Designing a minibinder for an Hsp20 family protein

How does a helical binder settle against a surface that mixes greasy side chains with negative charge? This site, on an Hsp20/alpha crystallin family protein from Halobacteriales, has hydrophobic strands with aspartates on and around them. Covering nonpolar groups is generally favorable, but taking water away from a carboxylate has a cost.

Target sequence: MRLEQQTVGDAAIRRFDYEDATTFVADIGRDGAVDVVGDTAIVITDDDQYDVSLPDGGEPTAFMNNGVLTIEVKG

Starting binder, 85 residues: MSEEKIERLISRYEKKSTEELIERLKKANILLSASLARYQMIKKIPDPEEREQQKKNSLHFIDILIGKMIAIIEVLIERYIEENQ

Computed backbone of the complex, before any changes:
Amino acid sequence: MRLEQQTVGDAAIRRFDYEDATTFVADIGRDGAVDVVGDTAIVITDDDQYDVSLPDGGEPTAFMNNGVLTIEVKG
Amino acid sequence: MSEEKIERLISRYEKKSTEELIERLKKANILLSASLARYQMIKKIPDPEEREQQKKNSLHFIDILIGKMIAIIEVLIERYIEENQ
Repeated sequence: MRLEQQTVGDAAIRRFDYEDATTFVADIGRDGAVDVVGDTAIVITDDDQYDVSLPDGGEPTAFMNNGVLTIEVKG
Repeated sequence: MSEEKIERLISRYEKKSTEELIERLKKANILLSASLARYQMIKKIPDPEEREQQKKNSLHFIDILIGKMIAIIEVLIERYIEENQ
């Protein structure tokens, strides 16, 4: 399943294509954090944990600021 | 994590069953182990700007995870005390 076809809780994932990278953004609407474990981005909030499958290839990085999840995949 | 944030988590977690809290704590412990291992790999990133940014993100994730575990433990301890009055 493509990353932008997934949701994080109720939040849609939006895709932005750049020359050297693709960025995925989701407004979670609450404070939290993300870590990349294996091929999965793990998002934690106060009450919830969401697992987001990452695409094969590339080197994804993920971070979260002010309730907004960002995943960047280079290549 | 601030004491105020932990107190809010305690209030939210008091509404959950003991069995659910224990399961969440077990899962959090497994995730913490994985996150600590990933943190060690981040130290090996050669680019200093990327290394520092990923280090900051990783420590933020770990800090939140530990705060949640503290809140769960506080609720479980209080329940144990109440059950053994």

Each design makes one replacement in the binder and is compared with the parent sequence, the best so far. All structures, and every gain, loss or tie described here, are computed rather than measured.

1. What does R38L do in the binder's second helix, where arginine forms a salt bridge with target D35? Prediction: The design underperforms in silico by a wide margin and has no reliable pose. Leucine cannot pair with a carboxylate, so the missing charge is a likely cause.

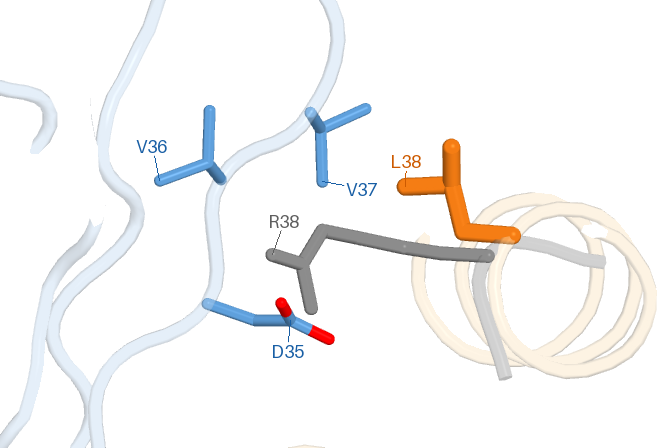
R38L near target D35, V36 and V37, with the old side chain gray, the new one orange and target residues blue. Here and below, any dashes link polar atoms that lie close in one sampled model; only those that persist from model to model count as bonds in the text.

2. How does R24H fare, replacing a second-helix arginine that hydrogen-bonds to the backbone of target D47? Prediction: It ties with the parent sequence. Histidine makes no lasting target contact, but binder R12 picks up a bond to that backbone, which may compensate.

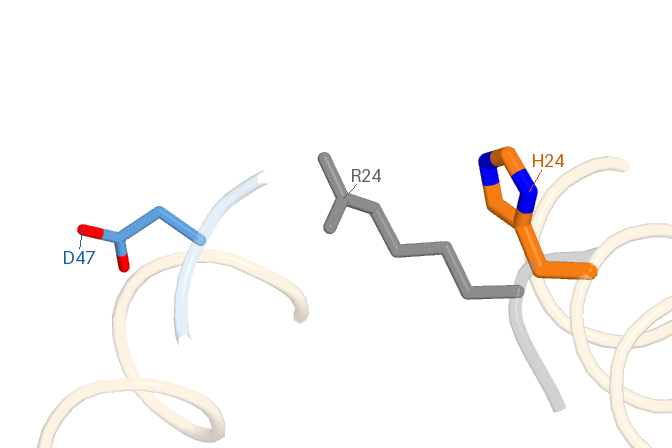
R24H beside target D47.

3. What follows from F61M in the third helix, where phenylalanine lies against target A33, V34, D35, I42 and I44? Prediction: Methionine heavily underperforms in silico. It keeps the other contacts but loses I42. A broad, rigid ring probably fills this patch better than a slim, flexible chain.

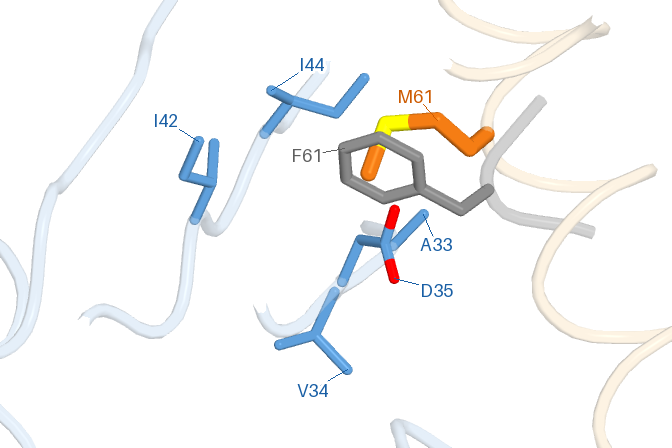
F61M with target A33, V34, D35, I42 and I44.

4. What is the effect of L31E, at a second-helix leucine resting on target I42? Prediction: The design underperforms in silico. Glutamate still touches I42 and adds a hydrogen bond to target Q49, but that apparently does not repay placing a polar group against a hydrophobic one.

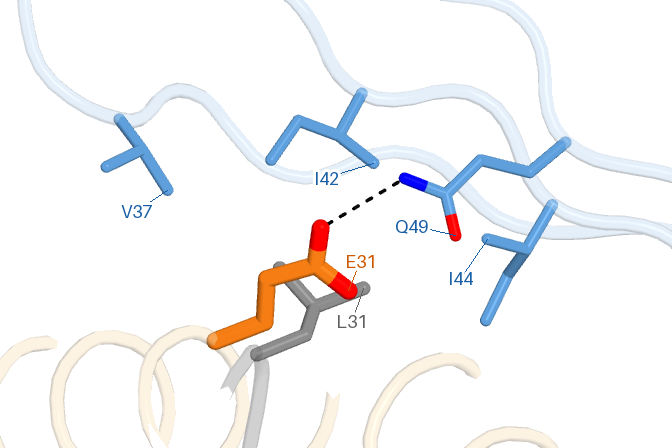
L31E among target V37, I42, I44 and Q49.

5. How does R38Y compare, with tyrosine replacing the arginine that pairs with target D35? Prediction: It falls far below the parent sequence, and its placement on the target is uncertain. Tyrosine can donate a hydrogen bond but, like leucine, is uncharged, which again points to the salt bridge.

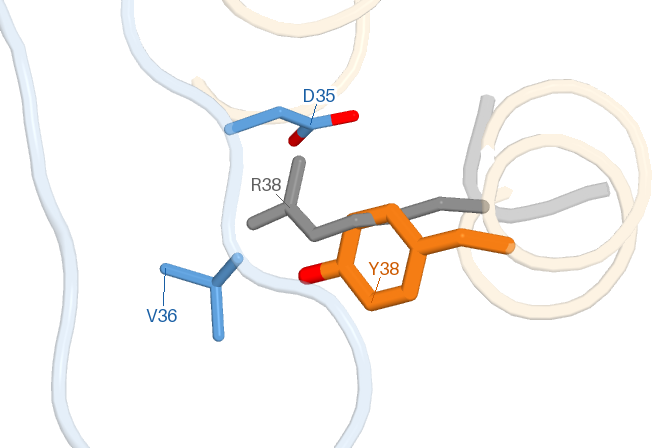
R38Y near target D35 and V36.

6. What happens with L65F, which enlarges a third-helix leucine in contact with target I44? Prediction: This design strongly underperforms in silico. No dependable pose emerges, so contacts cannot explain the result, though the ring may be too bulky for the space.

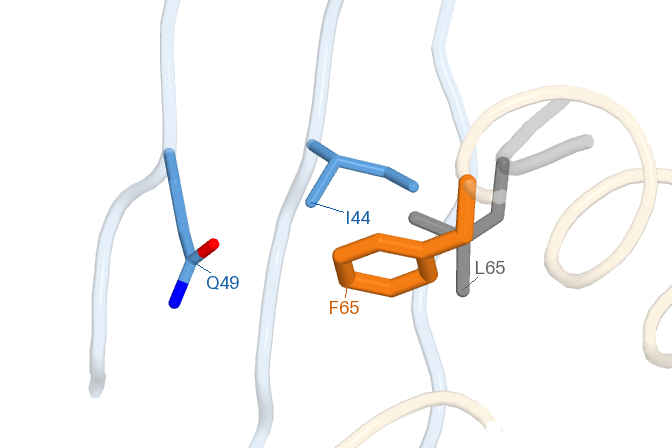
L65F near target I44 and Q49.

7. What does N57R change, at a third-helix asparagine lying against target F63? Prediction: Performance stays about level. Arginine keeps the F63 contact. Elsewhere, binder R12 gains a salt bridge with target D46, while binder H60 and I64 lose packing on target A33 and G32, respectively. These shifts may cancel.

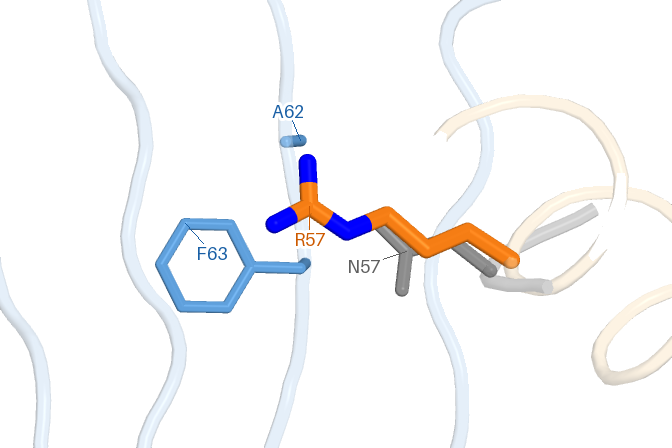
N57R beside target A62 and F63.

8. How does K68E fare, reversing the charge of a third-helix lysine that hydrogen-bonds to the backbone of target T45 and D46? Prediction: It underperforms in silico by a large margin, with no trustworthy pose. Glutamate cannot donate those bonds, and the acidic target loop probably repels it.

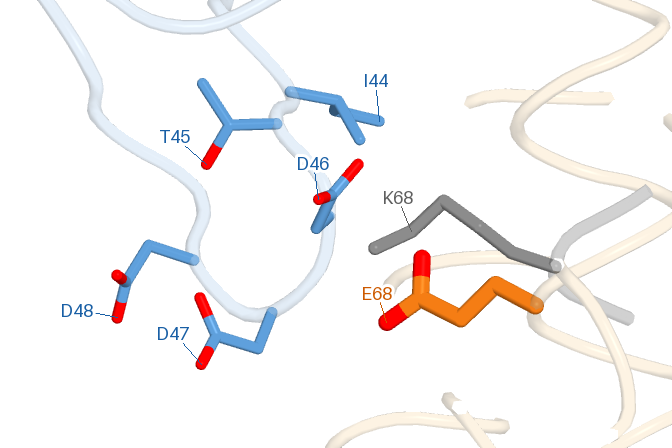
K68E with target I44, T45, D46, D47 and D48.

9. What comes of K16H, at a binder loop lysine that only grazes target D47? Prediction: The design outperforms the parent sequence in silico and takes its place, so K16H carries forward. Histidine has no steady contact with the target. Binder A34 now touches target V37, but it also does so in designs 2 and 4, so the contacts leave this gain unexplained.

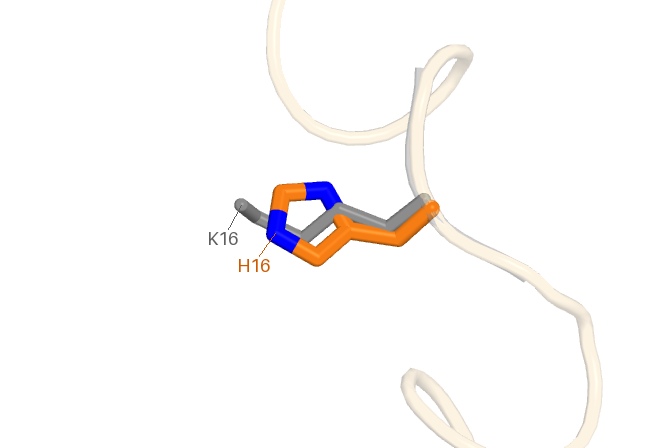
K16H with the old binder laid onto the new pose and no target residue close enough to draw.

10. What does H60N do, where a third-helix histidine hydrogen-bonds to target D31 and the G32 backbone and touches A33? Prediction: Asparagine underperforms in silico. It retains the G32 and A33 contacts but loses D31. The smaller side chain may lack the reach to find a substitute partner.

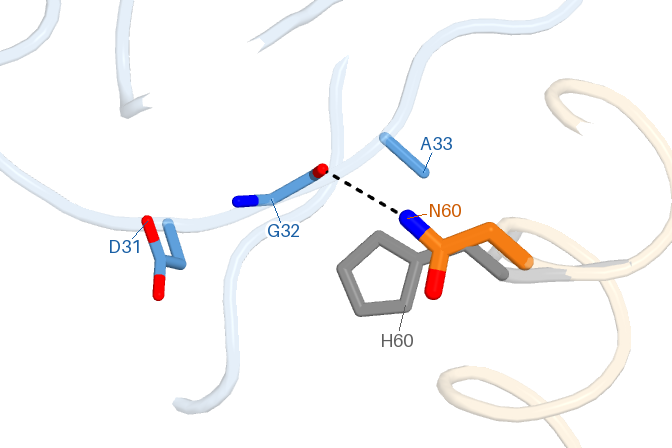
H60N with target D31, G32 and A33.

11. How does L9Y compare, at a first-helix leucine that brushes target D46 and D47? Prediction: It trails the parent sequence. Tyrosine packs against D46 and hydrogen-bonds to it, but binder K5 loses packing on D46, binder R8 its salt bridge with D47, and binder Q53 its contact with target F63. Those losses may outweigh the gains.

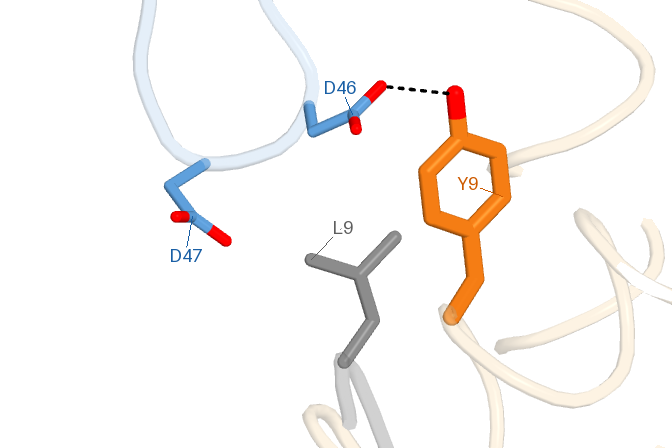
L9Y beside target D46 and D47.

12. What is the effect of S35N, at a second-helix serine hydrogen-bonded to target D35? Prediction: The result is essentially unchanged. Asparagine preserves the bond and adds packing against D35, suggesting that either small polar side chain can serve here.

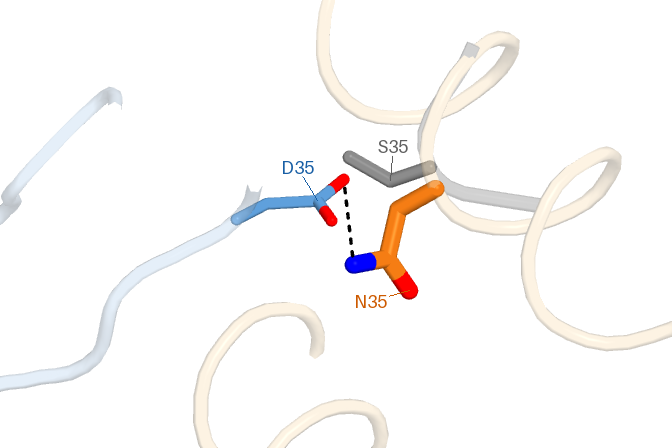
S35N beside target D35.

13. What happens with N57L, which makes the asparagine against target F63 hydrophobic? Prediction: The design underperforms in silico. Leucine still touches F63, but binder K5, R8 and Q53 lose the same contacts as in design 11. Since arginine is tolerated, this position may prefer a polar end group.

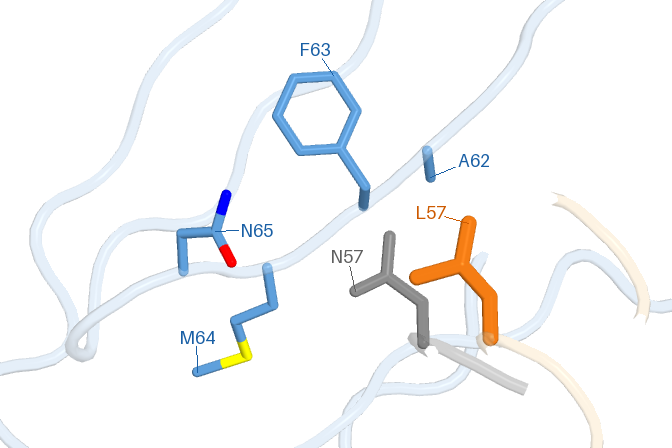
N57L with target A62, F63, M64 and N65.

14. What does M1T change at the binder's N terminus, where methionine touches target D46? Prediction: It runs about even with the parent sequence. Threonine holds no stable target contact, so the methionine's touch probably contributes little.

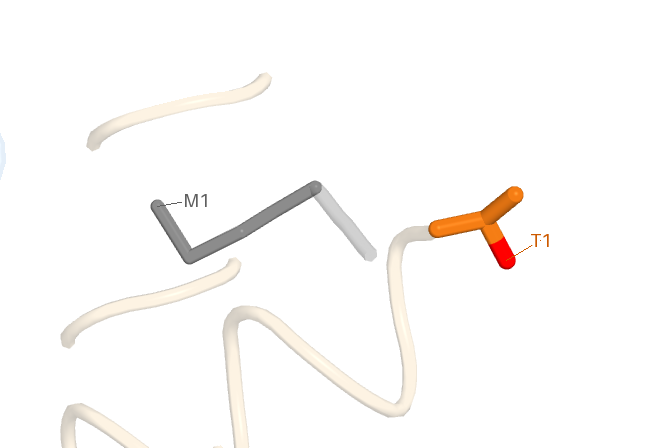
M1T with the old binder laid onto the new pose and no target residue near enough to show.

15. How does L65V fare, shrinking a leucine that only lightly touches target I44 in the current parent sequence? Prediction: Valine underperforms in silico. It also just grazes I44, so contacts reveal little. With phenylalanine disfavored too, leucine's size and shape seem to fit best, and valine is generally less suited to helices.

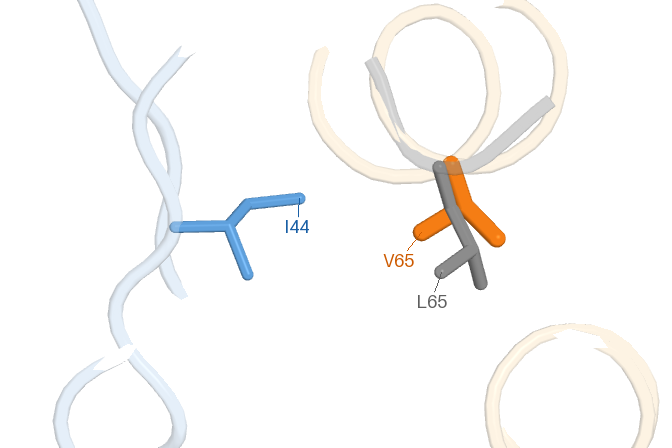
L65V beside target I44.

16. What follows from L31Q, which puts a neutral amide in place of the leucine on target I42? Prediction: The design sharply underperforms in silico, although glutamine still touches I42. Together with glutamate, this suggests that the position needs a nonpolar side chain, and that charge alone does not explain design 4.

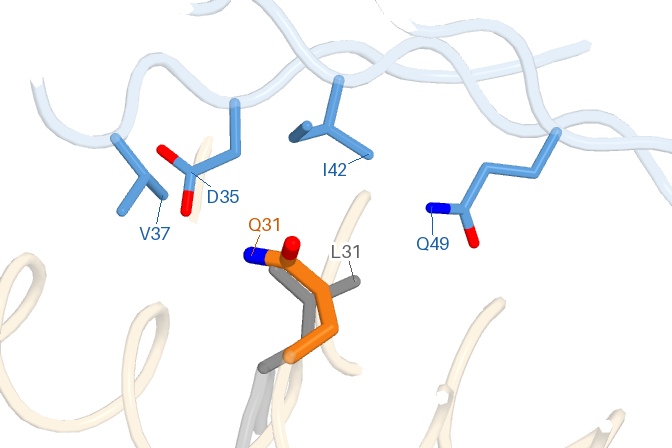
L31Q among target D35, V37, I42 and Q49.

17. What does H60R do to the histidine's role at target D31, G32 and A33? Prediction: It roughly matches the parent sequence. Like asparagine, arginine loses D31 and keeps G32 and A33, but it also hydrogen-bonds to the backbone of target M64. That extra reach may explain the difference between them.

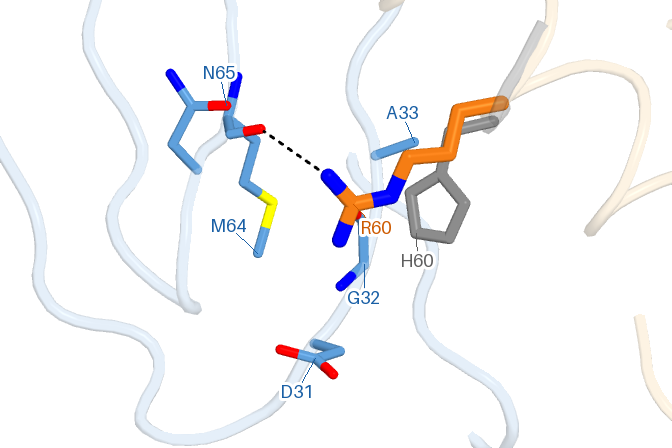
H60R with target D31, G32, A33, M64 and N65.

18. How does I64F compare, at a third-helix isoleucine that sits on target G32 and I44? Prediction: It outperforms the parent sequence in silico by a wide margin and carries forward alongside K16H. Phenylalanine keeps both contacts and extends to target D31, A33 and T45. Glycine's lack of a side chain probably leaves room for the flat ring to cover more surface. The first helix also changes partners, with binder K5 gaining a salt bridge to target D31 and binder R8 losing one to D47.

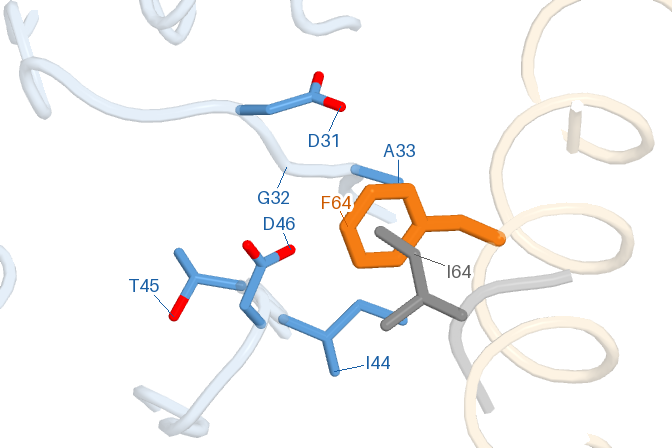
I64F with target D31, G32, A33, I44, T45 and D46.

19. What comes of R12Q, at a first-helix arginine that touches target D46 and forms a salt bridge with D47? Prediction: There is no clear change, and the parent sequence stays. Glutamine only skims both aspartates, but binder H16 now hydrogen-bonds to D47 and binder R24 forms a salt bridge with it, plausibly covering the loss.

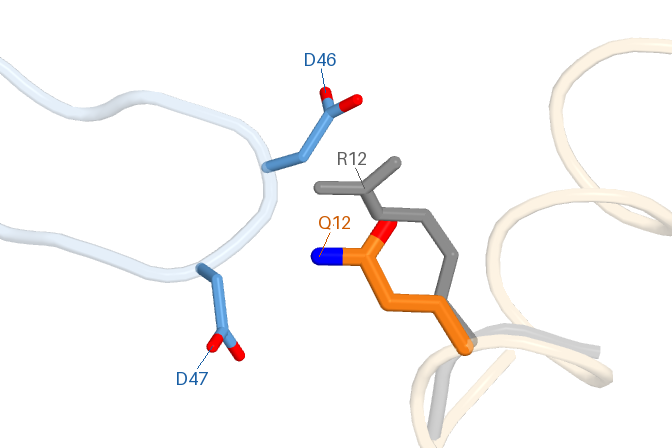
R12Q beside target D46 and D47.

The best design overall is design 18, carrying K16H/I64F. It far outperforms the starting binder in silico, and its interface is modelled with confidence.

Final sequence: MSEEKIERLISRYEKHSTEELIERLKKANILLSASLARYQMIKKIPDPEEREQQKKNSLHFIDFLIGKMIAIIEVLIERYIEENQ

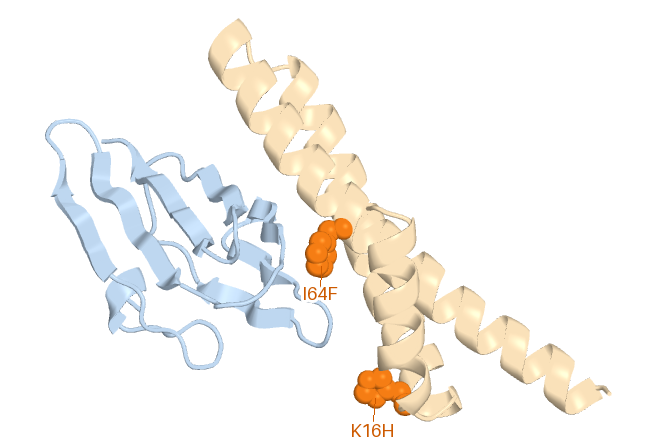
The final complex, with the target pale blue, the binder pale orange and the side chains that differ from the start as orange spheres.

What does this target want from a binder? The predictions favor a closely fitted hydrophobic center. Binder F61 and F64 spread aromatic rings over the target surface around G32, A33 and I44, while binder L31 and L65 meet target I42 and I44. Methionine at 61 and polar side chains at 31 are disfavored, as is the larger phenylalanine or smaller valine at 65.

Around that center, the predictions favor positive charges and hydrogen-bond donors. Binder R38 pairs with target D35, and binder K68 bonds to the backbone of target T45 and D46. Removing the charge at 38 or reversing it at 68 is very costly in silico. Binder position 60 accepts histidine or arginine better than asparagine, 35 takes serine or asparagine, and 57 prefers asparagine or arginine to leucine.

Near target D46 and D47, binder positions 1, 12 and 24 each tolerate the replacement tried, while leucine is preferred to tyrosine at 9, and histidine to lysine at 16. An added hydrogen bond is not enough on its own: the predictions favor keeping the hydrophobic fit and the charges at 38 and 68 intact.